# Side-chain swaps in a nanobody against an XRE family regulator

The target is an XRE family transcriptional regulator from an unclassified Streptomyces.

Target sequence: MQTQRETTAEARALRDTTEQSIAGIARFLQDTFSQRVVAFIAGIEDPKQVGKWCREQNAPRFDSEMRLRTAYQIFKFIESAENLHTARAWMIGMNPQLDDDSPLQAIASERYKEVMTAARAYLQGDL

Starting nanobody (numbered sequentially, not by an antibody scheme): EVQLVESGGGVVQPGGSLRLSCVASRITYKTYLMAWYRQTPGNQRDWLATISYRGGTSYADSVKGRFTVSRDNAKNTVYLQMNSLRPEDTALYYCRDEFREYWGQGTLVTVSS

This is the structural model for those sequences.
């Protein structure tokens, strides 16, 4: 059973993700993890491209953008219900619901529904 | 606690080869994104190569074509194969868990002229 707090947090995370520019998302993720981890999430080889996205010198391809937006959405969902440190730890940690992949690895593999399901389960106390 | 331990450094002549290893201390420790760096005295650590858990790789321009990163997940080990070594490759070489931001202690590579 999903609580009202979790439902509101999920809706807020989706709205924030939709309203935020891809450059803003790239900057947030770079500051939260690192430029190299953002490149990994986005599925690109050259971390310097992340810097260009942050400075709005170019934009990621659609598939890279969707990976970054999903990472941001999931992060904000966990963060709003917990805190920044817990959200970061959850995103990098091994997750049995994701075949022992981290949420970041699963997002990089475009397993978006699985990661959102895992995030909901975590906040409901299931995992 | 998990420790990263590099090995395989040594002295080699220009044009030679070395293979470095980086072992994570616990077999159940899954390393999602691993990298190799190197450092000379008084300078920052320079990124060389990255490998994901599923084997995707990337390389710095300075080593592309000469260095190859690989991994053996059953042994929880990442390797750096270094070929066509040059004197400027002389450095302390580190592995790093990029997700967790853990560094190894380093292994010294000397390419003597």
């Amino acid at each position: 059973m999903q609580t009202q707090r979790e439902t509101t947090a999920e809706a807020r995370a989706l709205r924030d993700t939709t309203e935020q520019s891809i450059a803003g998302i790239a900057r947030f993720l770079q500051d939260t993890f690192s430029q190299r981890v953002v490149a990994f999430i986005a599925g690109i080889e050259d971390p310097k491209q992340v810097g260009k996205w942050c400075r709005e010198q170019n934009a990621p391809r659609f598939d890279s953008e969707m990976r970054l937006r999903t990472a941001y959405q999931i992060f904000k969902f966990i963060e709003s219900a917990e805190n920044l440190h817990t959200a970061r730890a959850w995103m990098i940690g091994m997750n049995p619901q994701l075949d022992d992949d981290s949420p970041l690895q699963a997002i990089a593999s475009e397993r978006y529904k699985e990661v959102m399901t895992a995030a909901r389960a975590y906040l409901q106390g299931d995992l | 606690e998990v420790q990263l331990v590099e090995s395989g450094g040594g002295v080699v002549q220009p044009g030679g080869s070395l293979r470095l290893s980086c072992v994570a201390s616990r077999i159940t420790y899954k390393t999602y994104l691993m990298a190799w760096y190197r450092q000379t005295p008084g300078n920052q650590r320079d990124w060389l190569a990255t490998i994901s858990y599923r084997g995707g790789t990337s390389y710095a321009d300075s080593v592309k074509g000469r260095f190859t990163v690989s991994r053996d997940n059953a042994k929880n080990t990442v390797y750096l194969q270094m070929n066509s070594l040059r004197p400027e490759d002389t450095a302390l070489y580190y592995c790093r868990d990029e997700f967790r931001e853990y560094w190894g202690q380093g292994t010294l590579v000397t390419v003597s002229s």

All structures and binding outcomes here come from computation, not from experiment.

1. Tyr32Thr, in the nanobody's CDR1 loop, is expected to reduce affinity relative to the starting design. The tyrosine lies against target Met94, Asp101 and Ser102 and hydrogen-bonds to the backbone of Asp100. Threonine probably cannot span that patch, and the mutant has no reliably predicted pose.

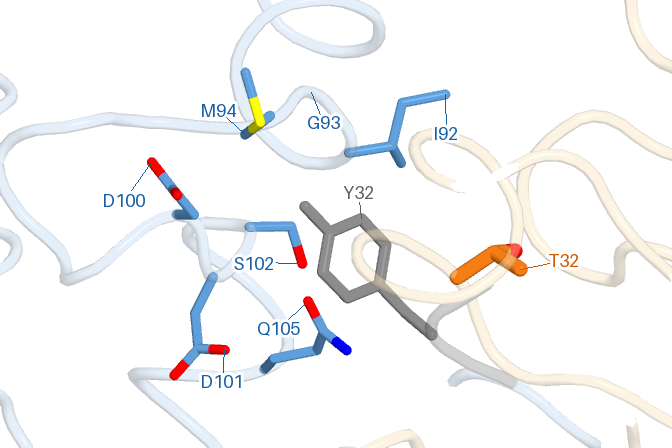
Tyr32Thr, with the old side chain in gray, the new one in orange and target residues, including Met94, Asp100, Asp101 and Ser102, in blue. Throughout, dashed lines are the polar contacts of just the one model drawn; the text goes by what most predictions agree on, which may be fewer bonds.

2. With Lys30Arg/Glu101Asn, the modelled interface improves, and both swaps are kept. In CDR1, arginine preserves the salt bridge to target Asp101 and the contact with Asp100, while its hydrogen bond moves from the backbone of Asp100 to that of Asp99. In CDR3, the asparagine gives up a salt bridge to target Arg88 and only grazes it. Arginine's broad charged head may suit the acidic loop, though neither swap is tested alone.

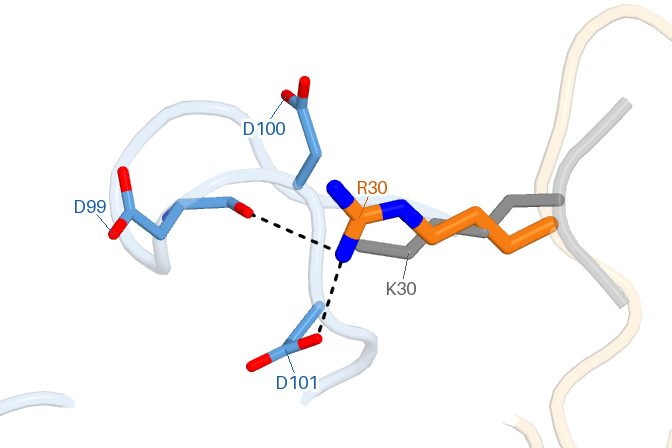
Lys30Arg beside target Asp99, Asp100 and Asp101.

3. Computed binding goes down sharply for Tyr32Leu/Arg100Leu. Leucine lacks the ring and hydroxyl that Tyr32 presents to the target loop around Asp100 and Ser102, and no convincing pose emerges. Arg100 in CDR3 only brushes target Ile92, Gly93 and Met94 beforehand, but losing it may matter too.

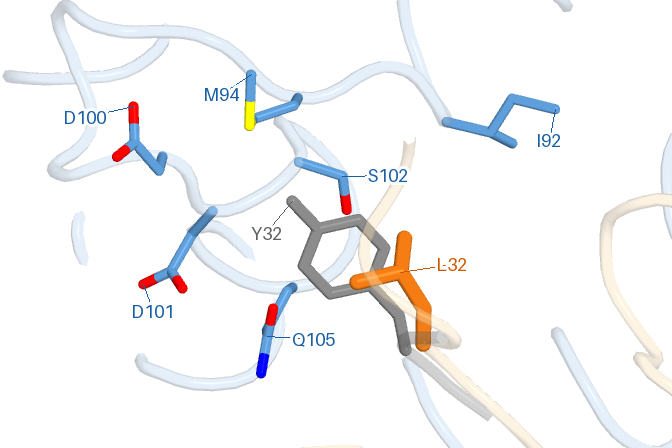
Tyr32Leu near target Met94, Asp100, Asp101 and Ser102.

4. Ser58Thr/Phe99Ile is expected to reduce affinity greatly, and its placement on the target is uncertain. Phe99 in CDR3 sits among target Val37, Phe40, Ile92 and Leu104, a hydrophobic cluster that a smaller, branched isoleucine may fill poorly. In CDR2, threonine's extra methyl could also disturb the hydrogen bond from Ser58 to the backbone of target Glu45.

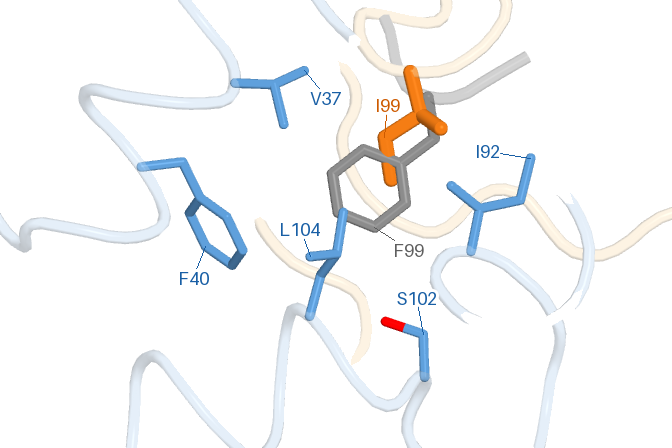
Phe99Ile among target Val37, Phe40, Ile92 and Leu104.

5. With Ser52Leu, in CDR2, the modelled interface deteriorates badly. The small serine rests against target Phe40, whereas the leucine mutant finds no dependable pose. Leucine is often a good partner for an aromatic ring, so the likely problem is lack of room.

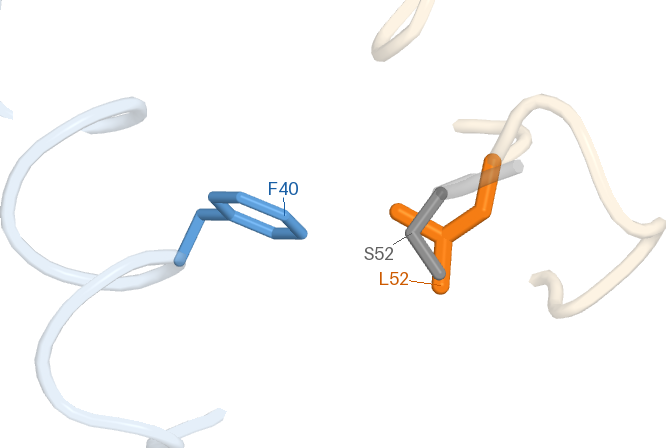
Ser52Leu next to target Phe40.

6. Arg30Tyr/Arg96Gln sends computed binding far down. Tyrosine still touches target Asp100 but loses the salt bridge to Asp101 and the hydrogen bond to Asp99. The CDR3 glutamine removes a positive charge close to target Arg36 and makes no lasting contact itself. Any relief from repulsion appears to be outweighed, perhaps by the losses at the acidic loop.

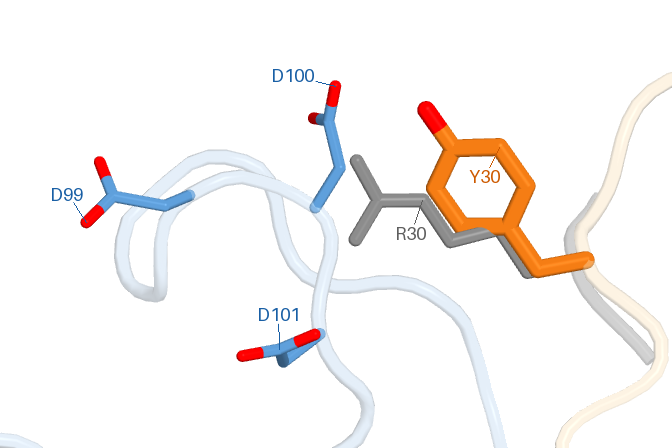
Arg30Tyr beside target Asp99, Asp100 and Asp101.

7. For Arg54Gln/Phe99Ser, a large drop in affinity is expected, with no trustworthy pose. Arg54 in CDR2 pairs with target Asp101 and touches Gln105, though it also lies near the like-charged Arg111. Glutamine cannot keep that salt bridge, and serine offers the hydrophobic cluster little in place of Phe99. Either loss could be responsible.

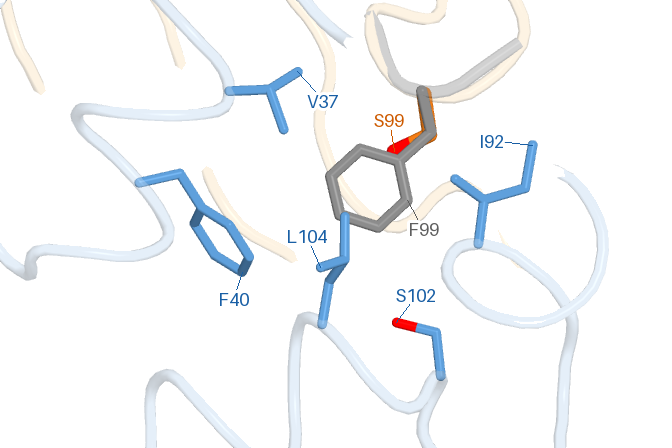
Phe99Ser, laid onto the earlier design's pose, with target Val37, Phe40, Ile92 and Leu104.

8. Leu33Met/Glu98Lys makes the modelled interface deteriorate severely, leaving the pose unresolved. Glu98 in CDR3 forms a salt bridge with target Arg36, so lysine would probably turn attraction into repulsion. Leu33 in CDR1 leans on target Val37 and Phe40, where a more flexible methionine may fit less snugly.

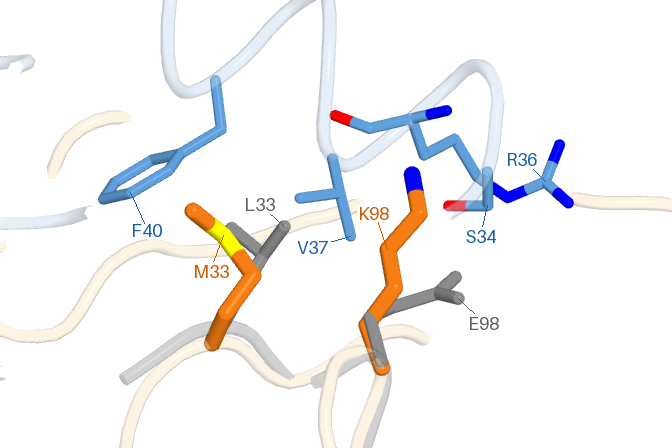
Leu33Met/Glu98Lys, laid onto the earlier design's pose, with target Arg36, Val37 and Phe40.

9. Tyr32Asp/Ser52Ala is expected to enhance affinity, making this mutant the best design so far. Aspartate gives up the tyrosine's broad packing but hydrogen-bonds to target Ser102, while alanine keeps the contact with target Phe40. Elsewhere, the nanobody's Arg30 now touches target Met94, and its Arg100 hydrogen-bonds to the backbone of target Ile92. The smaller side chains may let the loops settle differently, but the credit belongs to the pair.

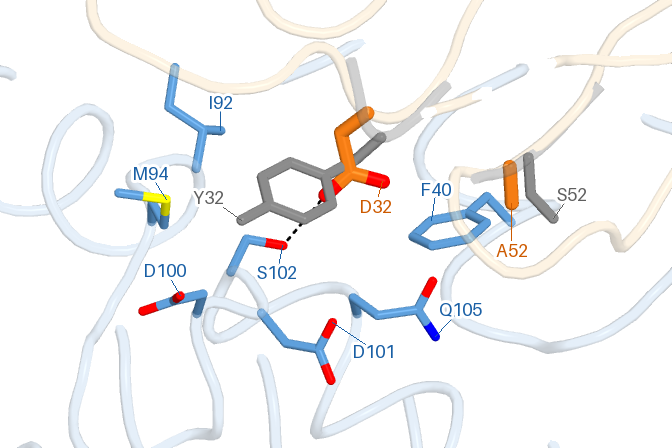
Tyr32Asp/Ser52Ala with target residues including Phe40, Ile92, Met94 and Ser102.

10. With Ser58Phe/Phe99Tyr, computed binding goes down steeply and no clear pose remains. Tyrosine adds only a hydroxyl to Phe99, but burying a polar group among hydrophobic residues can be costly. Replacing Ser58 with a bulky ring beside target Glu45 is another plausible cause.

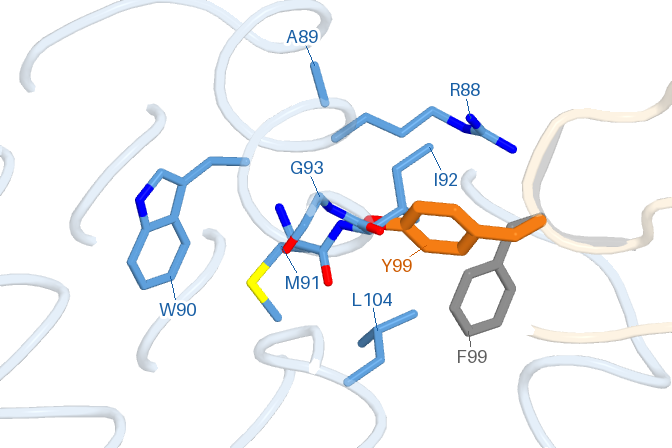
Phe99Tyr, laid onto the earlier design's pose, near target Arg88, Ile92 and Leu104.

11. With Thr57Lys, in CDR2, computed binding goes up, and the swap is carried forward. Both side chains merely skim target Glu45, and the nanobody's Arg30 loses its contact with target Met94 and a hydrogen bond to the backbone of Asp100. The contacts do not explain the gain, although longer-range attraction between lysine and the glutamate is possible.

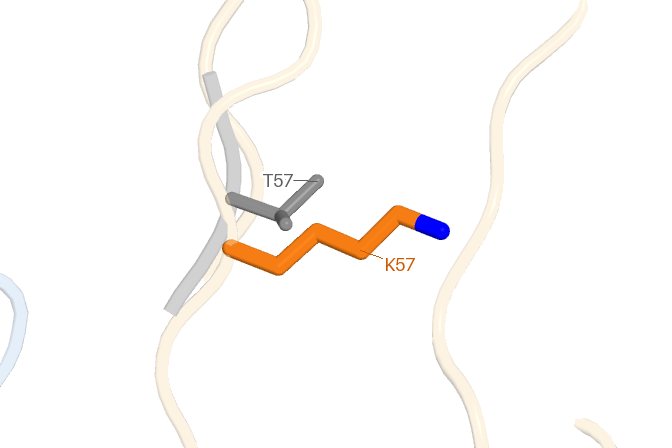
Thr57Lys, with no target residue close enough to be drawn.

12. Arg30Pro/Ser58Asn is expected to reduce affinity substantially. Proline touches target Met94 but abandons Asp100 and the salt bridge to Asp101, while asparagine still meets target Glu45. Nanobody Tyr29 picks up target Gly93 and Met94, but the nanobody's Trp47, Ala52 and Asp61 lose target Pro47, Phe40 and Lys48, respectively. Such scattered changes suggest that the whole binder shifts.

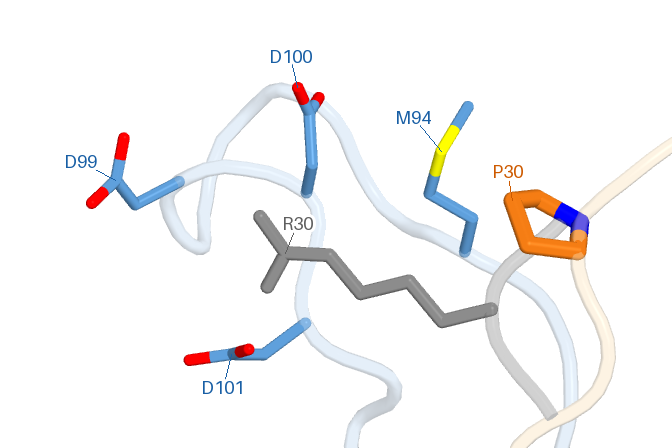
Arg30Pro near target Met94, Asp99, Asp100 and Asp101.

13. Under Asp32Tyr/Ser58Asn, the modelled interface deteriorates markedly. The restored tyrosine hydrogen-bonds to the backbones of target Asp100 and Ser102, and asparagine stays against target Glu45. Yet in the nanobody framework, Tyr37 loses its hydrogen bond to target Arg36 and Asp61 its salt bridge to target Lys48. The previous mutant shares both Ser58Asn and that broken salt bridge, so the tyrosine may not be to blame.

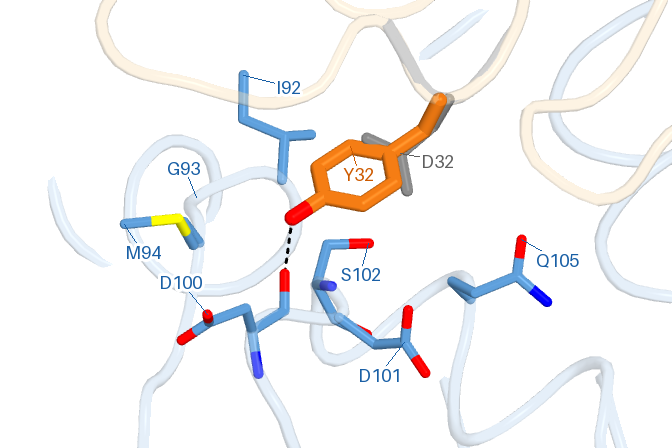
Asp32Tyr near target Met94, Asp100, Asp101 and Ser102.

14. Tyr29Ile/Arg30Val takes computed binding a long way down. Neither new CDR1 side chain holds on to the target, and framework contacts with target Arg36, Pro47 and Lys48 disappear. Tyr29 has only a glancing contact with target Met94, so losing the salt bridge from Arg30 to target Asp101 seems the likelier cause.

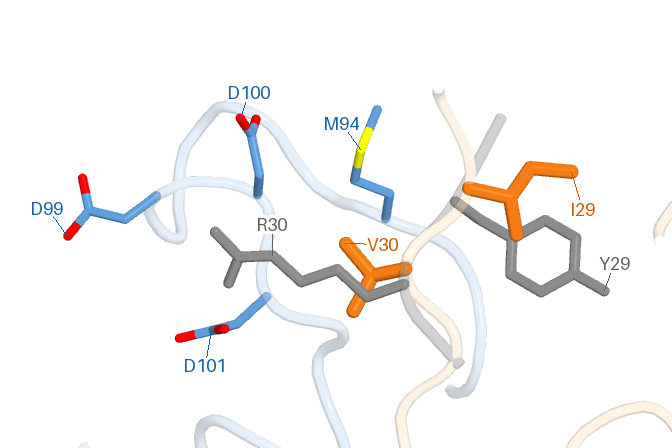
Tyr29Ile/Arg30Val beside target Met94, Asp99, Asp100 and Asp101.

15. Ala52Leu is expected to reduce affinity drastically. Alanine fits against target Phe40, but with leucine the nanobody cannot be placed with confidence. This echoes Ser52Leu and strengthens the inference that the position needs a small side chain.

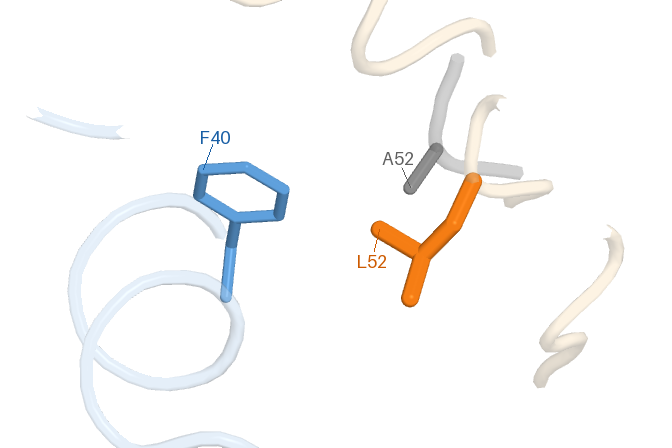
Ala52Leu next to target Phe40.

16. With Tyr29Asp/Ser58Arg, the modelled interface deteriorates greatly and yields no reliable pose. Arginine might seem a natural partner for target Glu45, but it may be too large for the serine's place. The new aspartate could also be unwelcome near the target's acidic loop.

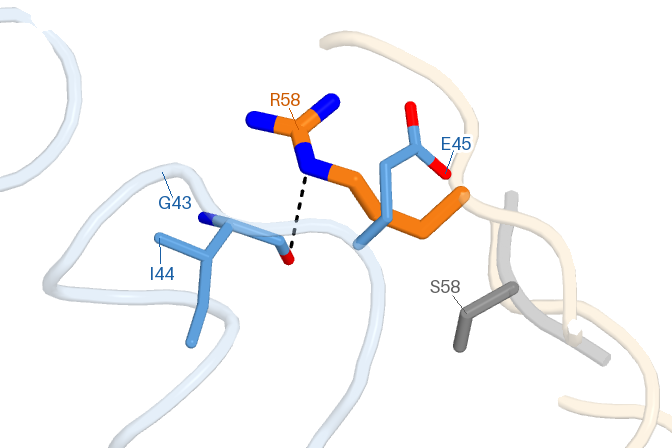
Ser58Arg beside target Gly43, Ile44 and Glu45.

17. For Glu98Asp/Phe99Lys, computed binding goes down heavily, and the pose is again uncertain. Lysine would bring a charge into the hydrophobic cluster that holds Phe99. Aspartate keeps the charge of Glu98 but may be too short to pair as well with target Arg36.

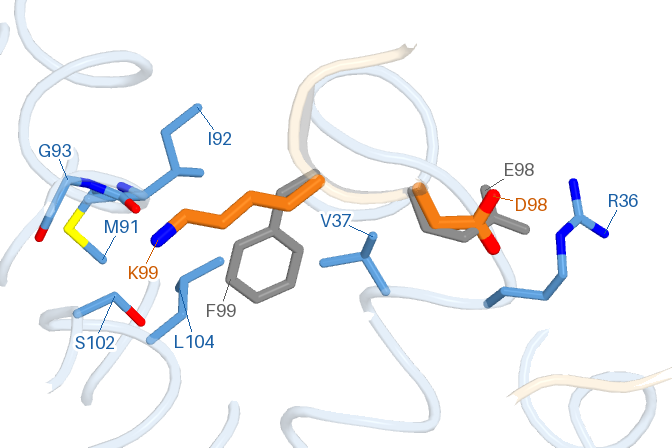
Glu98Asp/Phe99Lys, laid onto the earlier design's pose, with target Arg36, Val37, Ile92 and Leu104.

The best design overall is mutant 11, which carries Lys30Arg/Tyr32Asp/Ser52Ala/Thr57Lys/Glu101Asn. Its interface is confidently predicted, and its computed binding is far better than that of the starting nanobody.

Final sequence: EVQLVESGGGVVQPGGSLRLSCVASRITYRTDLMAWYRQTPGNQRDWLATIAYRGGKSYADSVKGRFTVSRDNAKNTVYLQMNSLRPEDTALYYCRDEFRNYWGQGTLVTVSS

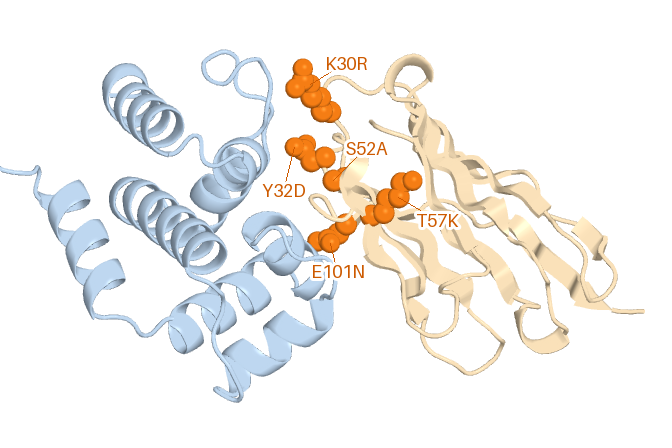
The final complex, with the target in pale blue, the nanobody in pale orange and the side chains that differ from the start as orange spheres.

For this target, the predictions favor a hydrophobic center flanked by matched charges. The binder's Phe99 fills the cluster of target Val37, Phe40, Ile92 and Leu104, supported by its own Leu33 and a small residue such as alanine at 52. Arginines at binder positions 30 and 54 pair with target Asp101, while Asp32 offers a hydrogen bond to target Ser102. The binder's Glu98, Tyr37 and Trp47 gather around target Arg36, and its Asp61 pairs with target Lys48. Lysine is favored over threonine at 57, despite making little direct contact.

The clearest things to avoid in the binder are leucine at 52 and threonine at 32, both tested alone. The predictions also favor leaving Arg30, Ser58 and Phe99 in place: every mutant that replaces one fares far worse, although each carries a second swap that may share the blame.